# Designing a minibinder for an Enterococcus MarR-type protein

The target is an HTH marR-type domain-containing protein from Enterococcus.

Target sequence: MEKALGTFNMAVFAEIFSLMGNILFEEIGLEDLKLTKMEILELVVISSNEGITMSELAQQIGTSKVQISRSISGLEKAGFVVRKTNGVNRRNVNVYLEDAGKQLFVQKKKQVEDRLNAKTAQMAAEDIQQLSQSLTEAVGILRKYDILRTGNQCEKNTPFD

Starting binder sequence: EDELEGYAEFLDAIEEWGELDDEMRKIVDEAKRLLDEAEKAEEEGDEDGEEEIMEKLLPLLFELMRQAIRRMLILFDFFIGDDNQ

Co-folded model of the target and the binder:
Amino acid sequence: MEKALGTFNMAVFAEIFSLMGNILFEEIGLEDLKLTKMEILELVVISSNEGITMSELAQQIGTSKVQISRSISGLEKAGFVVRKTNGVNRRNVNVYLEDAGKQLFVQKKKQVEDRLNAKTAQMAAEDIQQLSQSLTEAVGILRKYDILRTGNQCEKNTPFD
Amino acid sequence: EDELEGYAEFLDAIEEWGELDDEMRKIVDEAKRLLDEAEKAEEEGDEDGEEEIMEKLLPLLFELMRQAIRRMLILFDFFIGDDNQ
């Protein structure tokens, strides 16, 4: 029963998590942006959902509104984002990228792709495909049993699922 | 046996990313405290005490794993996802 999150799985997860983090933040130079990891996550989510509300941003990242308010203030002072009152509902605050924020990841996104391609260049295409399929299946199994639920819901019989 | 060591390794990895937010750091700190207590109970042979501590520790480890995976997927979807098709 409790074997689903056994010691072996946690150690393997820790190794993969550290490896992928090093690729994204150390080798491609995201540290050079002088942004916290939370700020980078926020910019990524905003990039994909311009006009997202502060509450929606907190929900997608899985953190508190207080944390989001604090870190968004920093990004706004740095000139990467701007907060605007929603024209329909003035209580909602929407977040948009400034020009500097829009350009921030253009070259970094390519650098990550180039670094990952370089790291996998010696792998056969069949092995890359098998690795990708294995990871997709693992995530799918975890979601089937509601272990890695997004949106902070514990039951699979929620209407959203 | 190796179970507690695996949890310690996991927490160390998460702690390298503890800057992600204050909420995860608080969970890591509590999980580390419970892990120390579990190790002490195991050394003392207190099986009931260890089991009671693990009931509190495992939900924290699960929450940390869930948040780490969610955030990792956000980053990889953005940098490596469909735009790279």

All structures and binding effects described here are computed predictions, and none is measured.

Candidate 1. If tyrosine 7 is mutated to valine and phenylalanine 78 to leucine, the binder is predicted to bind the target worse. Tyr7, in the binder's first helix, packs against target Met10, which valine hardly reaches. In the third helix, Leu78 still meets target Val44 and Phe105 but loses Ser47. Both smaller side chains plausibly cover less surface, and the starting design remains the parent sequence.

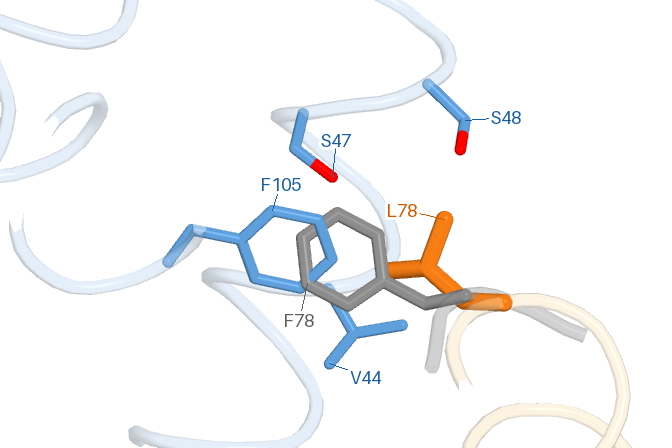
Phenylalanine 78 to leucine, with the old side chain in gray, the new one in orange, and target Val44, Ser47, Ser48 and Phe105 in blue. Only one of the repeated predictions is pictured each time, with dashes for its possible hydrogen bonds; the discussion ignores those that don't recur across predictions.

Candidate 2. Relative to the parent sequence, mutating aspartate 2 to glutamate, arginine 70 to tryptophan and phenylalanine 76 to threonine seems to disfavor complex formation in the model. Position 2 has little target contact either way. Trp70 gains packing against target Gln60, Ile61 and Arg149, but small, polar Thr76 largely gives up the phenyl ring's hold on target Met20 and Leu24. Binder Asp22 also loses its salt bridge to the target's own Arg70. These losses may outweigh the tryptophan's gains.

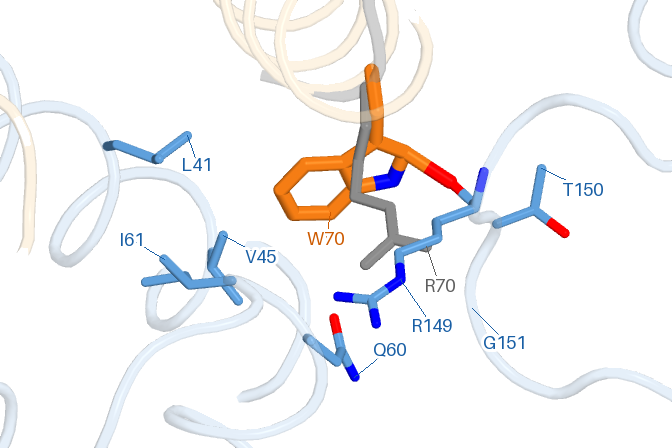
Arginine 70 to tryptophan, near target Gln60, Ile61 and Arg149.

Candidate 3. After mutating glycine 18 to valine, arginine 70 to lysine and phenylalanine 78 to tyrosine, the binder is expected to gain affinity over the parent sequence. Val18 gives a binder loop new packing against target Phe17. Where the arginine only brushes the target, Lys70 hydrogen-bonds to the backbone of target Gln59 and rests against Ile61. Tyr78 keeps an aromatic ring on target Val44 and Phe105. Their contributions cannot be separated, and all three mutations enter the parent sequence.

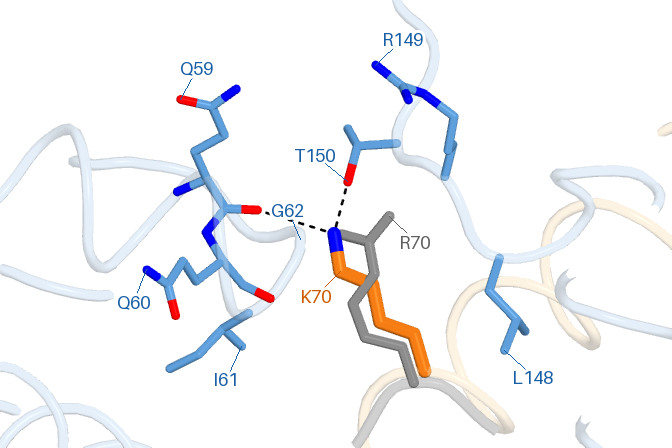
Arginine 70 to lysine, beside target Gln59, Gln60, Ile61 and Gly62.

Candidate 4. If arginine 71 becomes phenylalanine, aspartate 77 asparagine and phenylalanine 79 methionine, predicted binding is far worse. The model cannot place this binder reliably, so only the parent's contacts offer clues. There, Arg71 hydrogen-bonds to the backbone of target Gly62, Asp77 forms a salt bridge with target Arg143, and Phe79 nestles among target Leu24, Leu30, Val44 and Val112. The mutations remove a hydrogen-bonding side chain, a charge pair and a well-enclosed ring, any of which could matter.

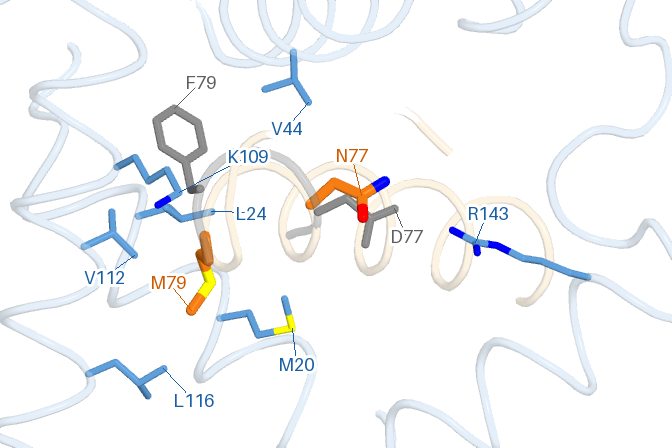
Phenylalanine 79 to methionine and aspartate 77 to asparagine, with target Leu24, Val44, Val112 and Arg143.

Candidate 5. Compared with the parent sequence, mutating glycine 6, leucine 61 and leucine 75 all to phenylalanine is predicted to strongly disfavor the complex. Phe6 adds packing on target Met10, Ala11 and Ala14, while Phe61 meets Met10 as leucine does. Phe75 keeps target Leu24, Phe25, Ile40 and Leu41 but loses Val44, and binder Glu19 loses its hydrogen bonds to the target. A rigid ring may fit the Leu75 pocket poorly, though the contacts do not fully explain so large a drop.

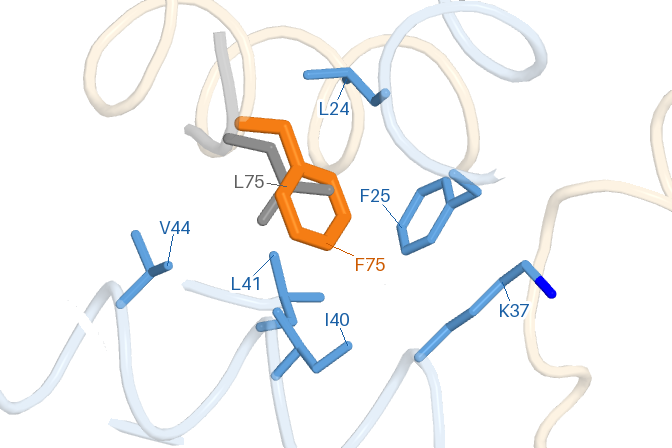
Leucine 75 to phenylalanine, among target Leu24, Phe25, Ile40, Leu41 and Val44.

Candidate 6. With glutamate 16 mutated to tyrosine, and methionine 72 and phenylalanine 79 both to glutamine, the binder shows a large loss in predicted affinity. Position 16 only grazes target Lys37 in either form. Gln72 gains a hydrogen bond to the backbone of target Phe17 but loses Gly21 and Leu24. Gln79 retains only target Val112 from the ring's broad pocket. Polar amides shed water at a cost, so they probably suit this oily surface poorly.

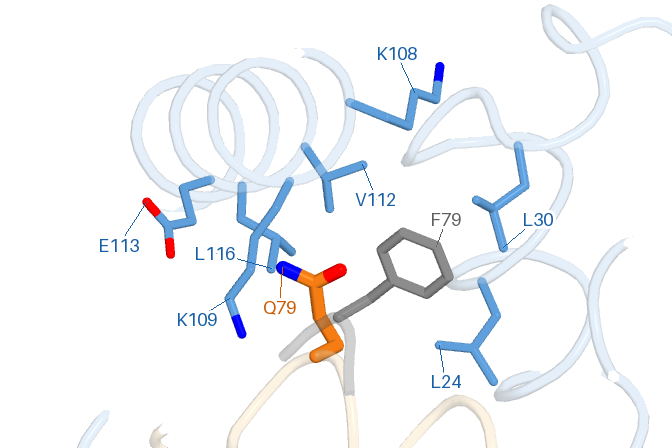
Phenylalanine 79 to glutamine, with target Leu24, Leu30, Lys108, Lys109 and Val112.

Candidate 7. If glutamate 1 is mutated to methionine and arginine 71 to histidine, the binder is expected to bind worse. Position 1 stays clear of the target, making position 71 the likelier cause. His71 still packs on target Leu41 and Ile61, but its backbone hydrogen bond goes to Ile61 instead of Gly62, and binder Glu19 loses its hydrogen bonds. Arginine's reach and charge may serve this site better.

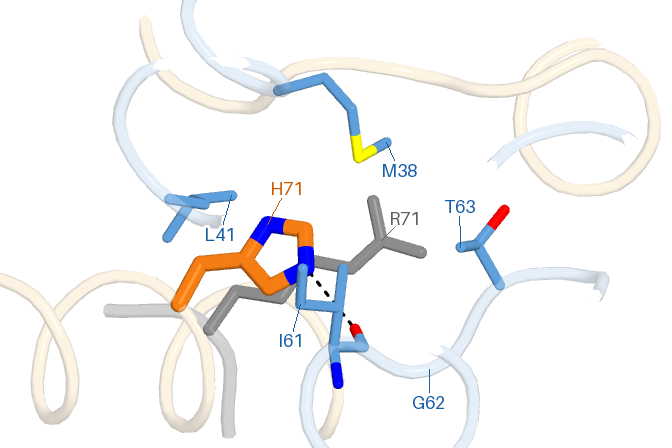
Arginine 71 to histidine, near target Leu41, Ile61 and Gly62.

Candidate 8. Relative to the parent sequence, mutating tryptophan 17 to asparagine, methionine 72 to glutamate and isoleucine 80 to valine appears to disfavor the modelled complex. Binder Trp17 spreads along a target helix from Phe17 to Glu26. Asn17 hydrogen-bonds to target Asn22 and Lys37 but covers much less of that helix. Glu72 keeps only target Phe17, and Val80 loses target Leu24. The new polar bonds apparently do not repay the lost nonpolar packing.

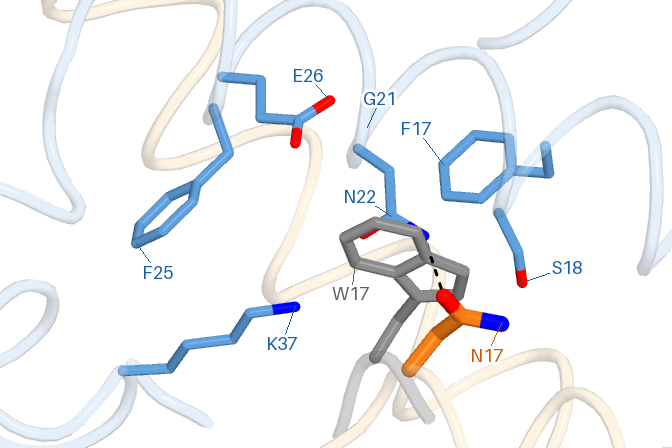
Tryptophan 17 to asparagine, with target Phe17, Ser18, Asn22, Phe25 and Lys37.

Candidate 9. After mutating tryptophan 17 to asparagine and methionine 65 to leucine, the binder is predicted to lose affinity relative to the parent sequence. Leu65 keeps target Phe13 and adds Phe8, whereas Asn17 now merely skims the surface that the indole ring covers. Both candidates carrying Asn17 fare worse, which suggests that tryptophan matters here, although neither changes it alone.

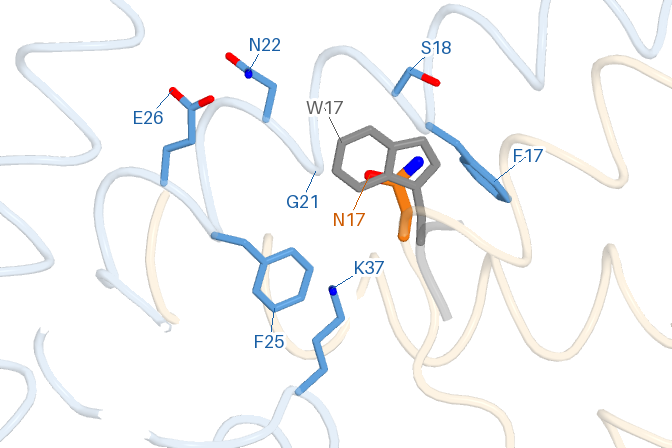
Tryptophan 17 to asparagine, beside target Phe17, Gly21, Phe25 and Glu26.

Candidate 10. If glutamate 19 becomes proline and isoleucine 74 becomes arginine, the binder is predicted to bind better. Pro19 trades the glutamate's hydrogen bonds for packing on target Lys37, Met38 and Leu41, and may stiffen its loop. Those bonds are therefore probably dispensable when something replaces them. Arg74 preserves isoleucine's contacts with target Leu41, Val44 and Val45 and adds a hydrogen bond to Gln60, as suits a long hydrocarbon stem with a polar tip. Either mutation could drive the gain, and both join the parent sequence.

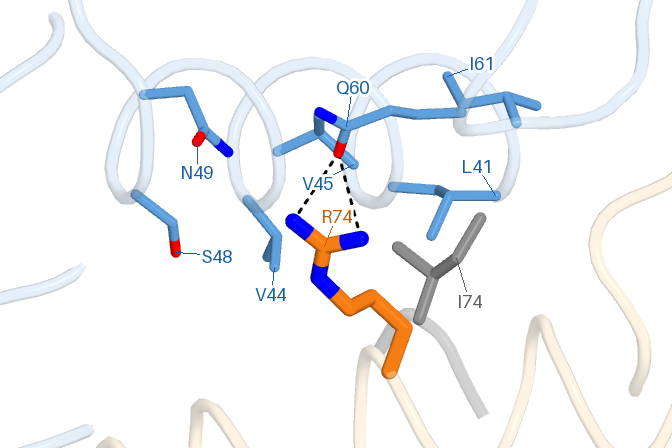
Isoleucine 74 to arginine, with target Leu41, Val44, Val45 and Gln60.

Candidate 11. Against this parent sequence, mutating phenylalanine 62 to methionine, phenylalanine 76 to tryptophan and aspartate 83 to threonine seems to leave predicted complex formation about the same. Met62 exchanges target Phe8, Met10, Leu142 and Ile147 for Leu5. Trp76 keeps target Met20, Ile23 and Leu24, and reaches Leu131 and Ser132 instead of Ile128. Thr83 adds packing on target Val112 and Glu113. Gains and losses may cancel, and the mutations are not carried forward.

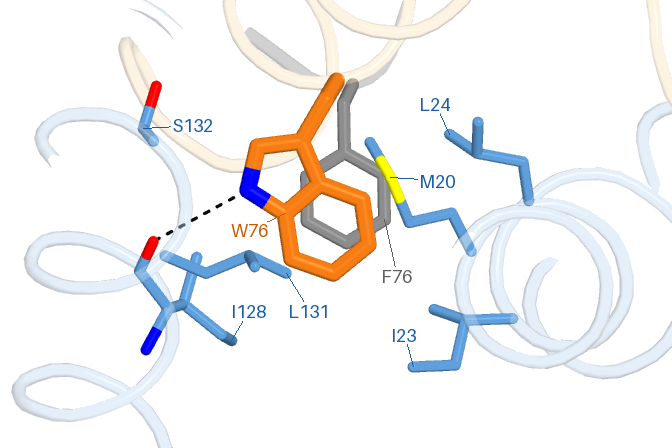
Phenylalanine 76 to tryptophan, among target Met20, Ile23, Leu24, Ile128, Leu131 and Ser132.

Candidate 12. Once alanine 13 is mutated to tyrosine and isoleucine 80 to valine, the binder's expected affinity falls below that of the parent sequence. Tyr13 keeps target Ala14 and adds Ser18. Ile80 packs against target Ile28 and Ile128, but the shorter valine loses both and only brushes Val112 and Leu116. As in candidate 8, valine may be too small, though crowding by the tyrosine cannot be excluded.

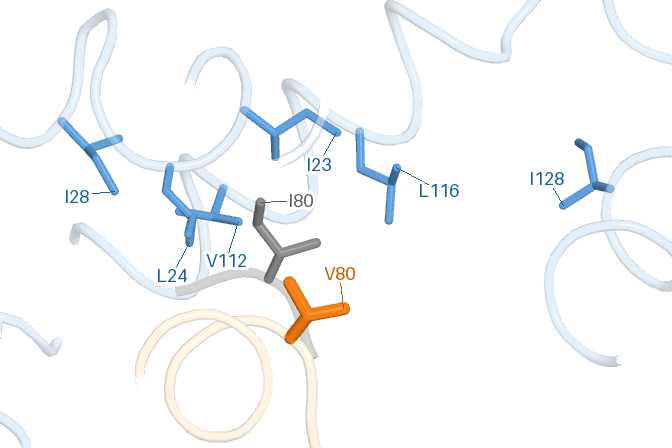
Isoleucine 80 to valine, with target Ile28, Val112, Leu116 and Ile128.

Candidate 13. If glutamate 9 becomes leucine, phenylalanine 79 valine and aspartate 82 serine, the binder is predicted to bind worse. Position 9 remains at the fringe of the interface, and Ser82 gains a hydrogen bond to target Lys109. Val79, however, withdraws from target Leu24, Leu30, Val44 and Phe105 and rests only on Val112. Being nonpolar is probably not enough here, since this pocket also seems to need the ring's size and shape.

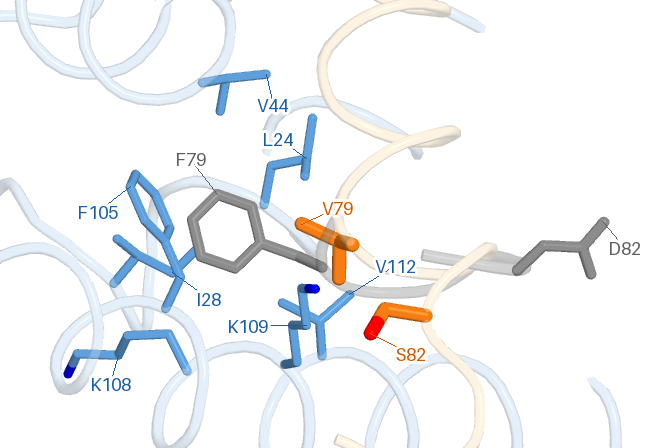
Phenylalanine 79 to valine and aspartate 82 to serine, with target Leu24, Val44, Phe105, Lys109 and Val112.

Candidate 14. Relative to the parent sequence, mutating proline 19 to leucine, aspartate 21 to methionine and phenylalanine 62 to methionine strongly disfavors the predicted complex. No dependable binding arrangement emerges. Met62 is tolerated in candidate 11, so suspicion falls on the loop. There, leucine lacks proline's backbone constraint, and methionine cannot reproduce Asp21's hydrogen bond to target Thr63.

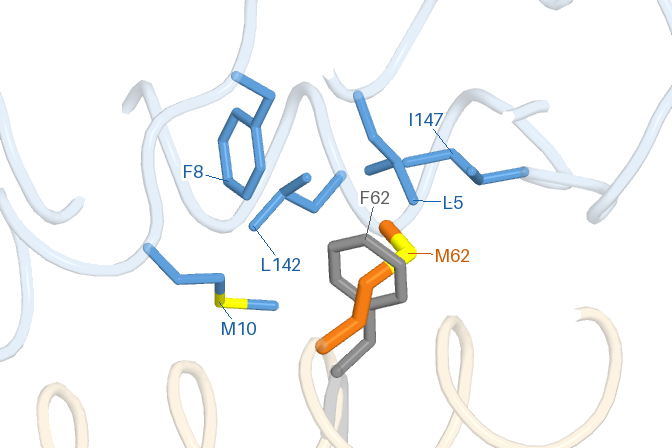
Phenylalanine 62 to methionine, laid onto the parent's pose, with target Leu5, Phe8, Met10, Leu142 and Ile147.

Candidate 15. After mutating glutamate 9 to phenylalanine and tyrosine 78 to methionine, the binder is expected to lose affinity relative to the parent sequence. Phe9 gains packing on target Ala11, Ala14 and Glu15. Met78 keeps target Val44 and Phe105 but loses Ser47 and Lys109. Together with the leucine in candidate 1, this hints that position 78 prefers an aromatic ring.

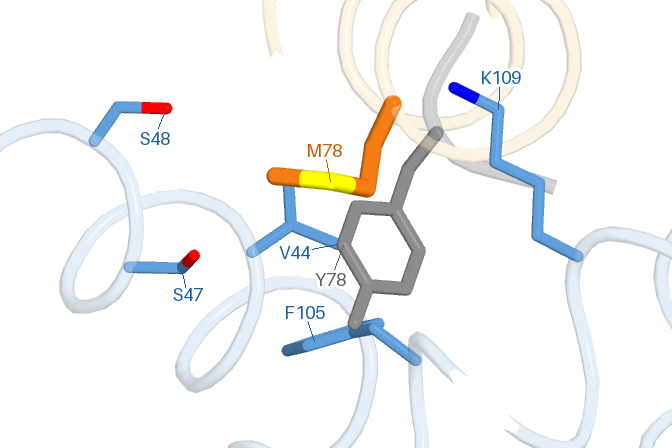
Tyrosine 78 to methionine, near target Val44, Ser47, Phe105 and Lys109.

The best design overall is candidate 10, which carries Val18, Pro19, Lys70, Arg74 and Tyr78. Its interface is confidently modelled, and it is predicted to bind far better than the starting design.

Final binder sequence: EDELEGYAEFLDAIEEWVPLDDEMRKIVDEAKRLLDEAEKAEEEGDEDGEEEIMEKLLPLLFELMRQAIKRMLRLFDYFIGDDNQ

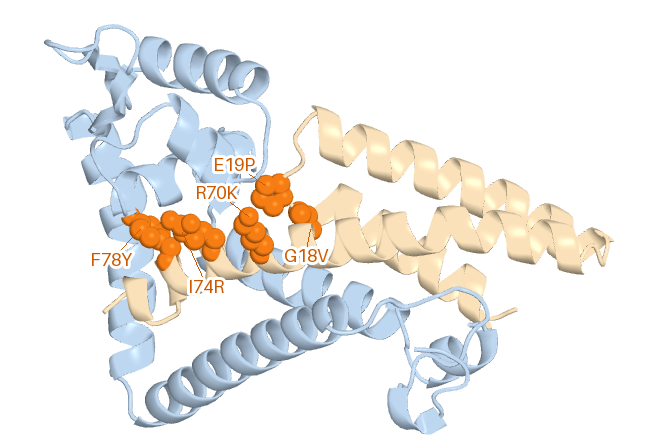
The whole final complex, with the target in pale blue, the binder in pale orange, and side chains that differ from the start as orange spheres.

The predictions favor a binder whose third helix lays well-fitted nonpolar side chains on the target: Met72 against target Phe17 and Met20, Leu75 against Leu24 and Leu41, and Ile80 against Ile28 and Ile128. They favor aromatic rings at binder positions 76, 78 and 79, especially phenylalanine at 79, and Trp17 in the first helix.

At the interface's polar edge, the predictions favor long, basic side chains at binder positions 70, 71 and 74, near target Gln59 to Gly62. In the loop, they favor Pro19 against target Met38 and Asp21 bonded to target Thr63.

The predictions argue against shrinking the main packing residues, placing polar groups at binder positions 72, 76 or 79, or putting a ring at 71 or 75. Extra contacts at positions 6, 9 and 13 do not rescue the candidates that carry them. Because every candidate combines mutations, each single-position preference remains an inference.